The target is glutathione S-transferase from Corynebacterium: MTIYHIARVPDWTDAQREGEYRVSTSGMSLDEVGYIHASTAAQVVPTAERFYQDETVPLCVLAIDESAVQHSGTEIREESGDDGQWYPHIYGPLDPEWVITVHPGEFGTDGRFVW

The starting nanobody, numbered sequentially along its chain: QVQLQESGGGLVQAGGSLRLSCAASGRTDSIMLVGWFRQAPGKEREFVAAIMSFFGSTNYADSVKGRFTISRDNAKNTVYLQMNSLKPEDTAVYYCAAASSRRKSLEDGYWGQGTQVTVSS

Structure prediction before any mutation:
């Protein structure tokens, strides 16, 4: 199973250098939030448009191997948002080796997210 | 453009309870995360608890897990900290903080002025 996380490119670049990614929604830290937010493929665009419209750095979408996360012993919880949808939340730092593919992502001039 | 006002502090005996409130005003639709910090005399400010506005999910410092509960009332734009089984070590000024799309961490976010909590033996 593949789950997706919208990342700020500088944060992802730093994580690859440091060996660990500790950022959640819109640049908020794992330590304050308690988890790294992820989504299904269908949830990526609505999530970007809800939380990332004001972002000033380049974005990317991390395709994450859910099985690799769970095999490490890192907990994934399905949690409901205010929209009534369920989202996978990763309760721990993300190892960059769990990322299968990095998709470029950006907002067009119409404010719609494309990835 | 977000203002936070704490209330509910006071003096309580060890083992007692208090409920703190953090009322938000201004651009409250931009708030993503609300949390509580505390600072005892002569110590650094420390994280206590946070709640994510969209998901309602919570995070607690180890020292308060099982005793403190953070919650929200969206209709009132208010976040609560229910503090049970209070210990003298919980004595501090408690601050509410909020992160938004423009201030993406609690520590660099919007801060209230604080409310004193004193737990006597």
């Amino acid at each position: 199973m593949t789950i997706y996380h919208i990342a700020r490119v500088p944060d992802w670049t730093d994580a690859q250098r440091e060996g660990e990614y500790r950022v959640s929604t819109s640049g908020m830290s794992l330590d304050e939030v308690g988890y790294i937010h992820a989504s299904t493929a269908a949830q990526v665009v609505p999530t970007a448009e809800r939380f990332y419209q004001d972002e000033t750095v380049p974005l990317c979408v991390l395709a994450i191997d859910e099985s690799a996360v769970q095999h490490s012993g890192t907990e994934i919880r399905e949690e409901s948002g205010d929209d009534g949808q369920w989202y996978p939340h990763i309760y721990g730092p993300l190892d960059p080796e769990w990322v299968i593919t990095v998709h470029p992502g950006e907002f067009g001039t119409d404010g719609r997210f494309v990835w | 453009q977000v203002q936070l006002q704490e209330s509910g502090g006071g003096l309580v005996q060890a083992g007692g309870s208090l409920r703190l409130s953090c009322a938000a005003s201004g651009r409250t639709d931009s708030i993503m995360l609300v949390g509580w910090f505390r600072q005892a005399p002569g110590k650094e400010r420390e994280f206590v608890a946070a709640i994510m506005s969209f998901f309602g999910s919570t995070n607690y410092a180890d020292s308060v897990k099982g005793r403190f509960t953070i919650s929200r009332d969206n209709a009132k734009n208010t976040v609560y900290l229910q503090m049970n089984s209070l210990k003298p070590e919980d004595t501090a000024v408690y601050y509410c903080a909020a992160a938004s799309s423009r201030r993406k961490s609690l520590e660099d976010g919007y801060w209230g002025q604080g409310t004193q909590v004193t737990v006597s033996s």

All structures and outcomes here come from computational prediction and may not reflect real binding.

The predicted effect of L33W/F55Q on binding is strongly negative. In the starting design, the first parent, CDR1's L33 rests against target M28 and E32, and CDR2's F55 against target H37, G81, Y87 and H89. The variant has no reliable pose; crowding by tryptophan or loss of the aromatic ring could each be responsible.

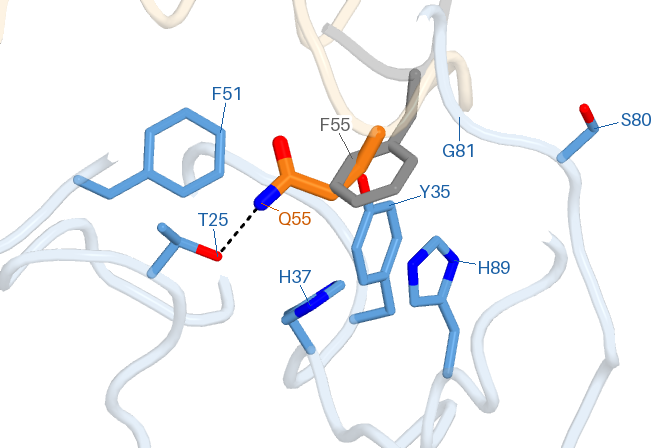
F55Q near target H37, G81 and H89, with the old side chain gray, the new one orange and target residues blue. The close-ups each come from a single predicted structure, whose polar contacts are dashed; the text goes by what most predictions agree on, which may be fewer bonds.

The computed affinity conferred by F54L/F55W trails the parent's. CDR2's F54 normally lies against target R50, F51 and the G81–D83 turn, with a backbone hydrogen bond to D82. Both swaps stay hydrophobic, yet the model cannot place the binder with confidence, suggesting that shape matters at one or both positions.

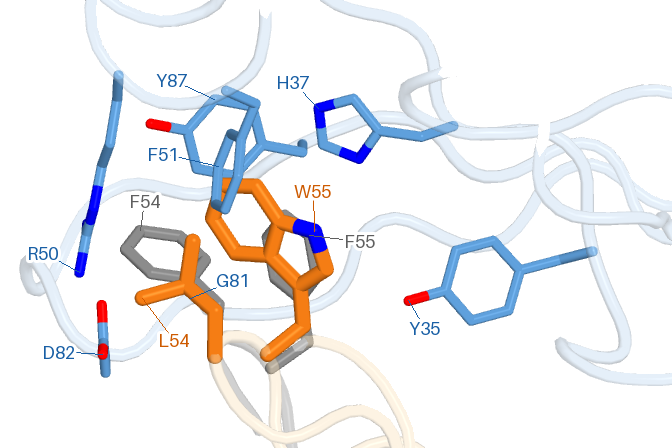
F54L/F55W among target H37, R50, F51, D82 and Y87.

The binder with F54L/N59H is predicted to underperform the parent badly, with no settled pose. Besides removing the F54 ring, it replaces a CDR2 amide that hydrogen-bonds to the backbone of target D31 and E32 and touches V33 and G34. Histidine may not reproduce that geometry.

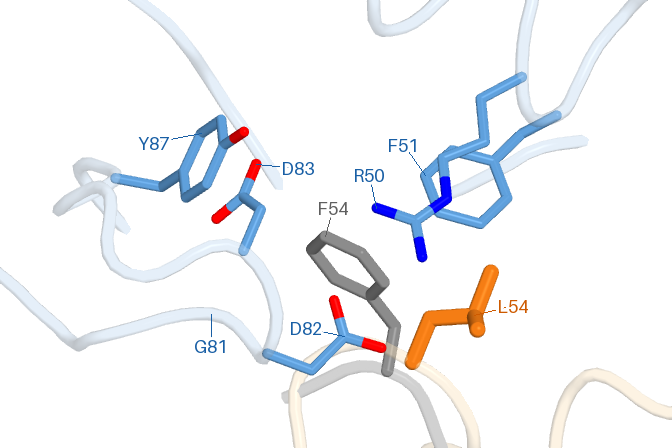
F54L beside target R50, F51 and D82.

With S53I/F54Y, modelled binding is essentially unaffected. CDR2 position 53 only grazes target D82 as either residue. Y54 keeps the hydrogen bond to D82 and the packing on target R50 and F51, though not that on G81–D83, while binder F55 trades target H89 for F51. A similar ring seems tolerable, but the parent stays.

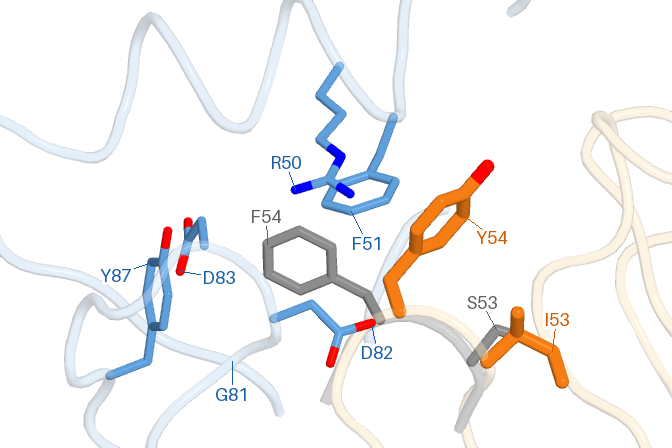
S53I/F54Y near target R50, F51 and D82.

The variant K104H/S105T, in CDR3, is predicted to stabilize binding and becomes the parent. K104 had hydrogen bonds to target S26 and a salt bridge to E55. H104 keeps the bond to the S26 backbone and packs against target R8 and G27, perhaps making a ring worth more than an exposed salt bridge. T105 brushes target G27, S29 and E32, where serine brushed only E32. Elsewhere, binder F55 gains target F51, while L33 loses E32 and F54 loses packing on G81 and D82. Neither swap can be credited alone.

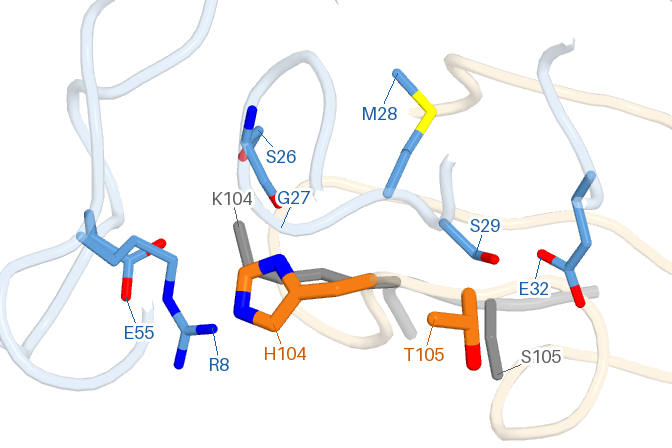
K104H/S105T with target R8, S26, G27, E32 and E55.

The expected effect of F54L/N59T is sharply negative, and the pose becomes uncertain. Threonine is polar but shorter than asparagine, so it may not reach the backbone of target D31 and E32. F54L has now appeared in several losing variants, however, and could account for this one.

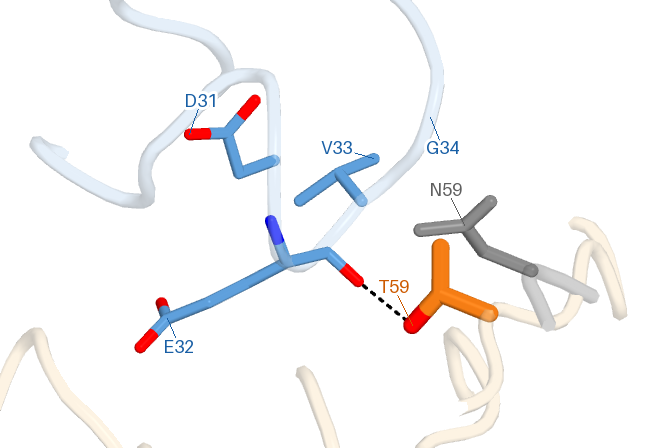
N59T beside target D31, E32, V33 and G34.

The predicted affinity with S101K/L106R falls far below the parent's, and no dependable pose emerges. In the parent's CDR3, S101 barely reaches target S26 and D54, whereas L106 packs on target E32 and hydrogen-bonds to it through its own backbone. Arginine might seem a natural partner for glutamate, but could disturb this close fit.

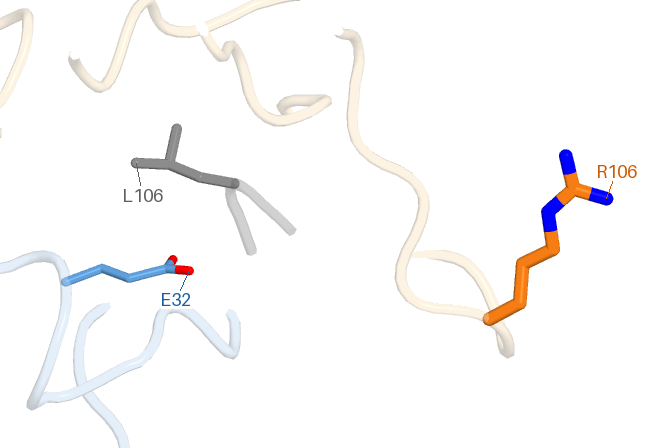
L106R, laid onto the parent's pose, beside target E32.

The binder with L33K/L106I does far worse than the parent in the model and cannot be placed reliably. Lysine brings charge to a position touching hydrophobic target M28 and V33. Isoleucine branches closer to the backbone than leucine, which could upset the hold on target E32.

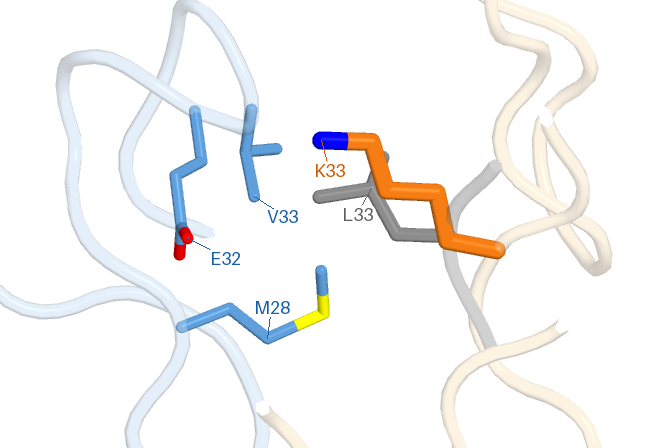
L33K near target M28, E32 and V33.

With L33F/H104Y, predicted binding is greatly diminished, with no trustworthy pose. Both side chains grow, one against target M28 and V33, the other against target R8, S26 and G27. Either site may lack the room.

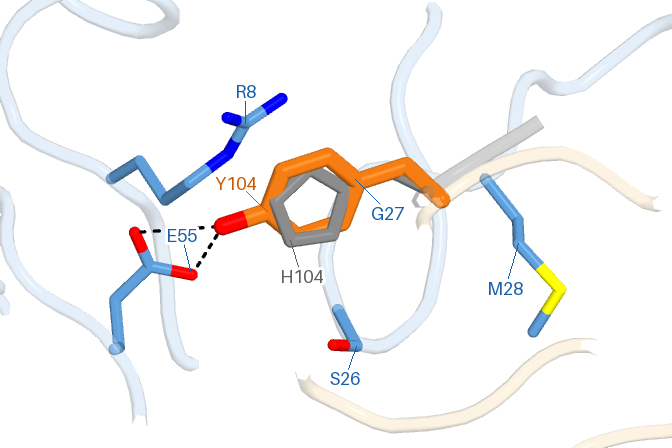
H104Y near target R8, S26 and G27.

The variant M52P/H104T is computed to be strongly destabilizing, though it keeps a pose. In CDR2, M52 packed on target M28, while proline only skims target Y35. T104 still touches target G27 but loses R8 and the hydrogen bond to S26. Binder S57 also shifts its hydrogen bond from target Y35 to E79, and F54 regains packing on D82. The loosened grip on target S26–M28 plausibly outweighs these gains.

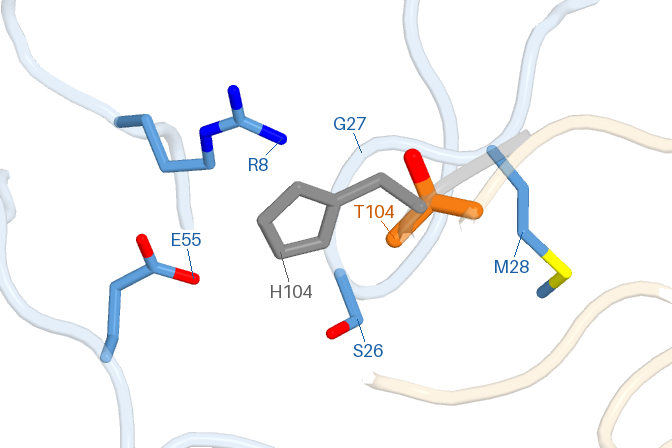
H104T beside target R8, S26, G27 and M28.

The modelled effect of F54M/L106S is heavily negative, leaving the binding mode unresolved. Methionine offers no flat face to target R50 and F51, and serine has little surface to lay against target E32. Either loss could explain it.

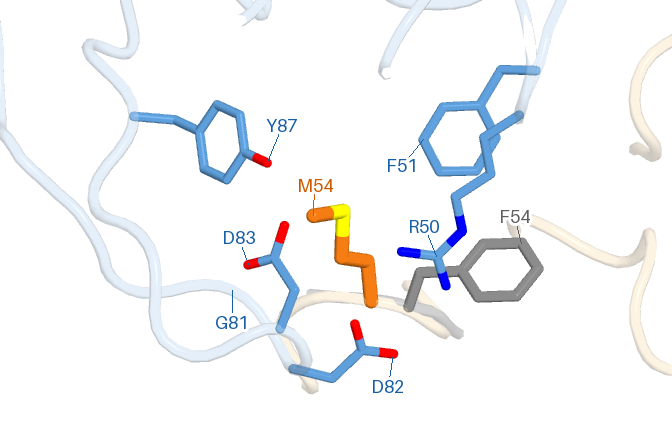
F54M among target R50, F51 and D82.

The affinity expected from F55I/S57V lags far behind the parent's, again without a credible pose. Isoleucine removes the ring that meets target H37, F51, G81 and Y87. Valine removes the CDR2 hydroxyl that can hydrogen-bond to target Y35, so hydrophobic bulk alone appears insufficient here.

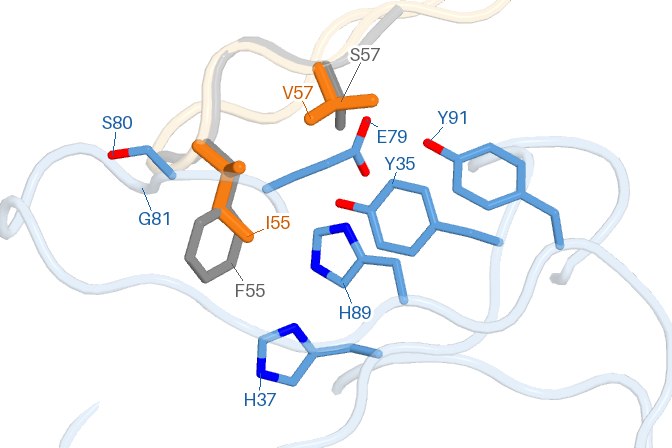
F55I/S57V with target Y35, H37, E79 and H89.

The binder with F54W/T105I is predicted to fall well short of the parent, and its placement is uncertain. Tryptophan is aromatic but may be too wide for the site at target R50, F51 and D82. Isoleucine adds nonpolar bulk near target S29 and E32, although the light contacts of T105 explain little.

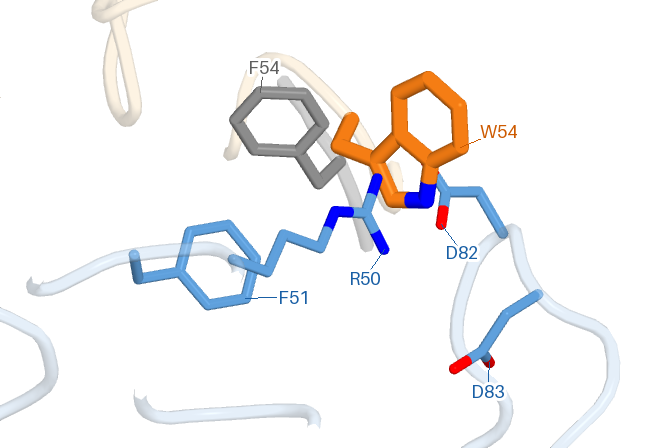
F54W, laid onto the parent's pose, near target R50, F51, D82 and D83.

With T105R/E107P, computed binding is much reduced and no clear pose remains. CDR3's E107 sits near the like charge of target E32, so replacing it looks attractive, but its backbone also hydrogen-bonds to that residue. Proline cannot donate a backbone hydrogen bond and constrains the loop, while the long arginine could also interfere.

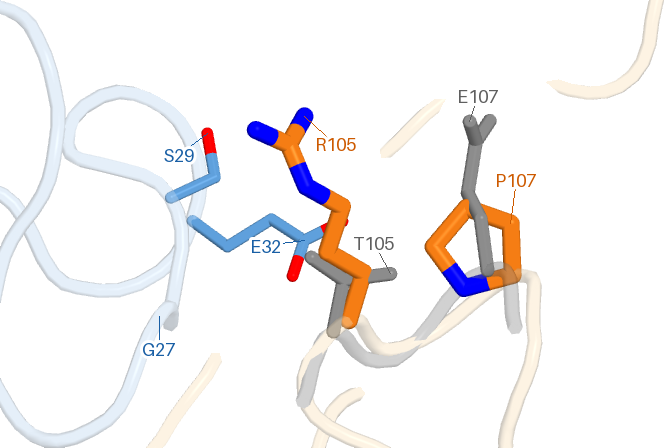
T105R/E107P near target G27, S29 and E32.

The variant S57T/S101K is predicted to stabilize binding greatly and becomes the parent. T57 keeps serine's hydrogen bond and packing with target Y35 and adds packing on E79, probably through its extra methyl. K101 reaches the backbone of target R50 with a hydrogen bond, where serine made only glancing contacts. Binder F54 regains packing on target G81–D83, while F55 loses F51. The swaps' shares are unknown, but K101's presence here points toward L106R as the trouble in S101K/L106R.

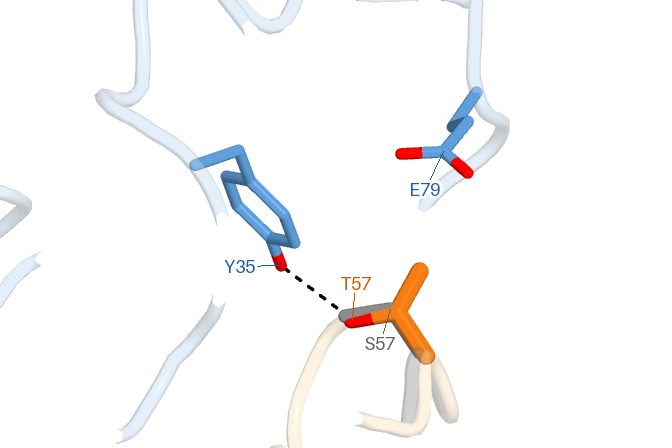
S57T beside target Y35 and E79.

The predicted effect of A50G/F54I is negative. Glycine gives up a faint CDR2 contact with target E32. I54 still meets target F51, G81 and D82 but loses R50, D83 and the backbone hydrogen bond, a likely cost. Binder M52 and F55 gain target V33 and E79, respectively, while M32 and H104 lose packing on S26, and L33 loses V33.

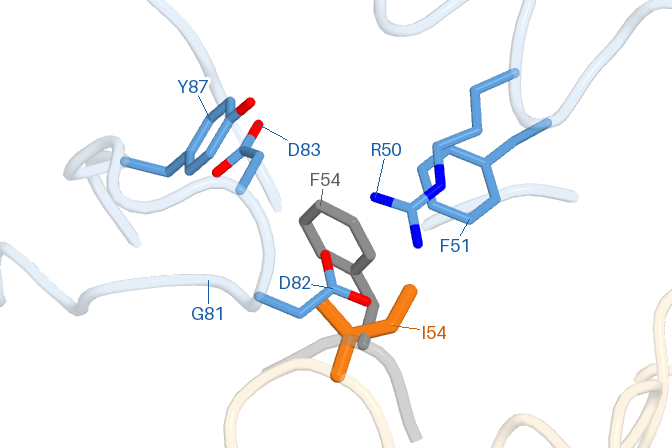
F54I among target R50, F51, G81 and D82.

The modelled affinity conferred by T57V/N59K is far below the parent's, with no convincing pose. Valine has threonine's shape but cannot hydrogen-bond to target Y35. Lysine complements the charge of target D31 and E32, yet may be too long to engage their backbone as asparagine does.

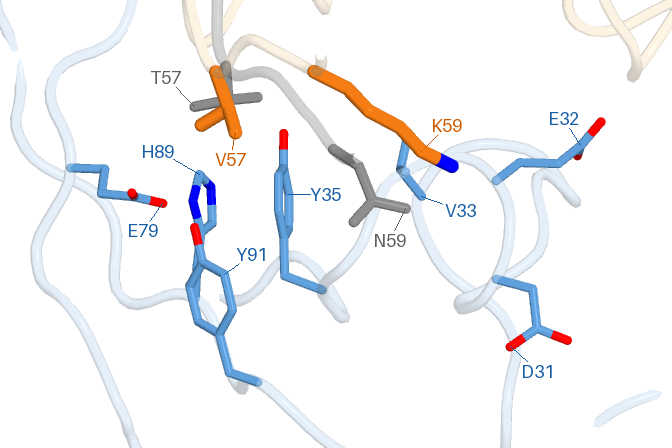
T57V/N59K near target D31, E32, Y35 and E79.

The best design overall carries S57T/S101K/K104H/S105T, with a confidently modelled interface and predicted binding far better than the starting design's: QVQLQESGGGLVQAGGSLRLSCAASGRTDSIMLVGWFRQAPGKEREFVAAIMSFFGTTNYADSVKGRFTISRDNAKNTVYLQMNSLKPEDTAVYYCAAASKRRHTLEDGYWGQGTQVTVSS

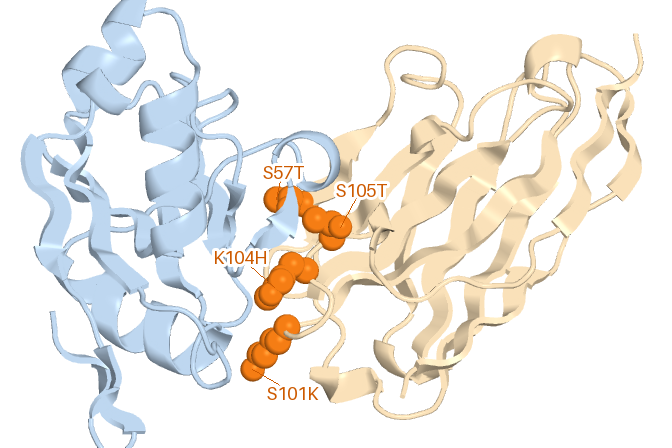
The final complex, with the target pale blue, the binder pale orange and side chains changed from the start as orange spheres.

Since every swap came paired, preferences at single positions remain inferences. The predictions favor phenylalanine at binder positions 54 and 55, the first against target R50, F51 and G81–D83, the second against H37, S80, G81, Y87 and H89. Tyrosine appears tolerable at 54, but variants with aliphatic residues or tryptophan at either position all fare worse. Binder position 57 suits a small hydroxyl-bearing residue, threonine in the best design, for target Y35, and 59 suits asparagine for the D31–E32 backbone.

Around target M28, the predictions favor keeping binder M32, L33 and M52, flexible hydrophobic residues of moderate size. In CDR3 they favor K101 reaching the target R50 backbone, H104 on target S26 and G27, the compact T105, and L106 and E107 with their backbone hydrogen bonds to target E32. They discourage extra bulk at binder 33, valine at 57, proline at 52 or 107, and placing positive charges at 59, 105 or 106 merely because the target nearby is acidic.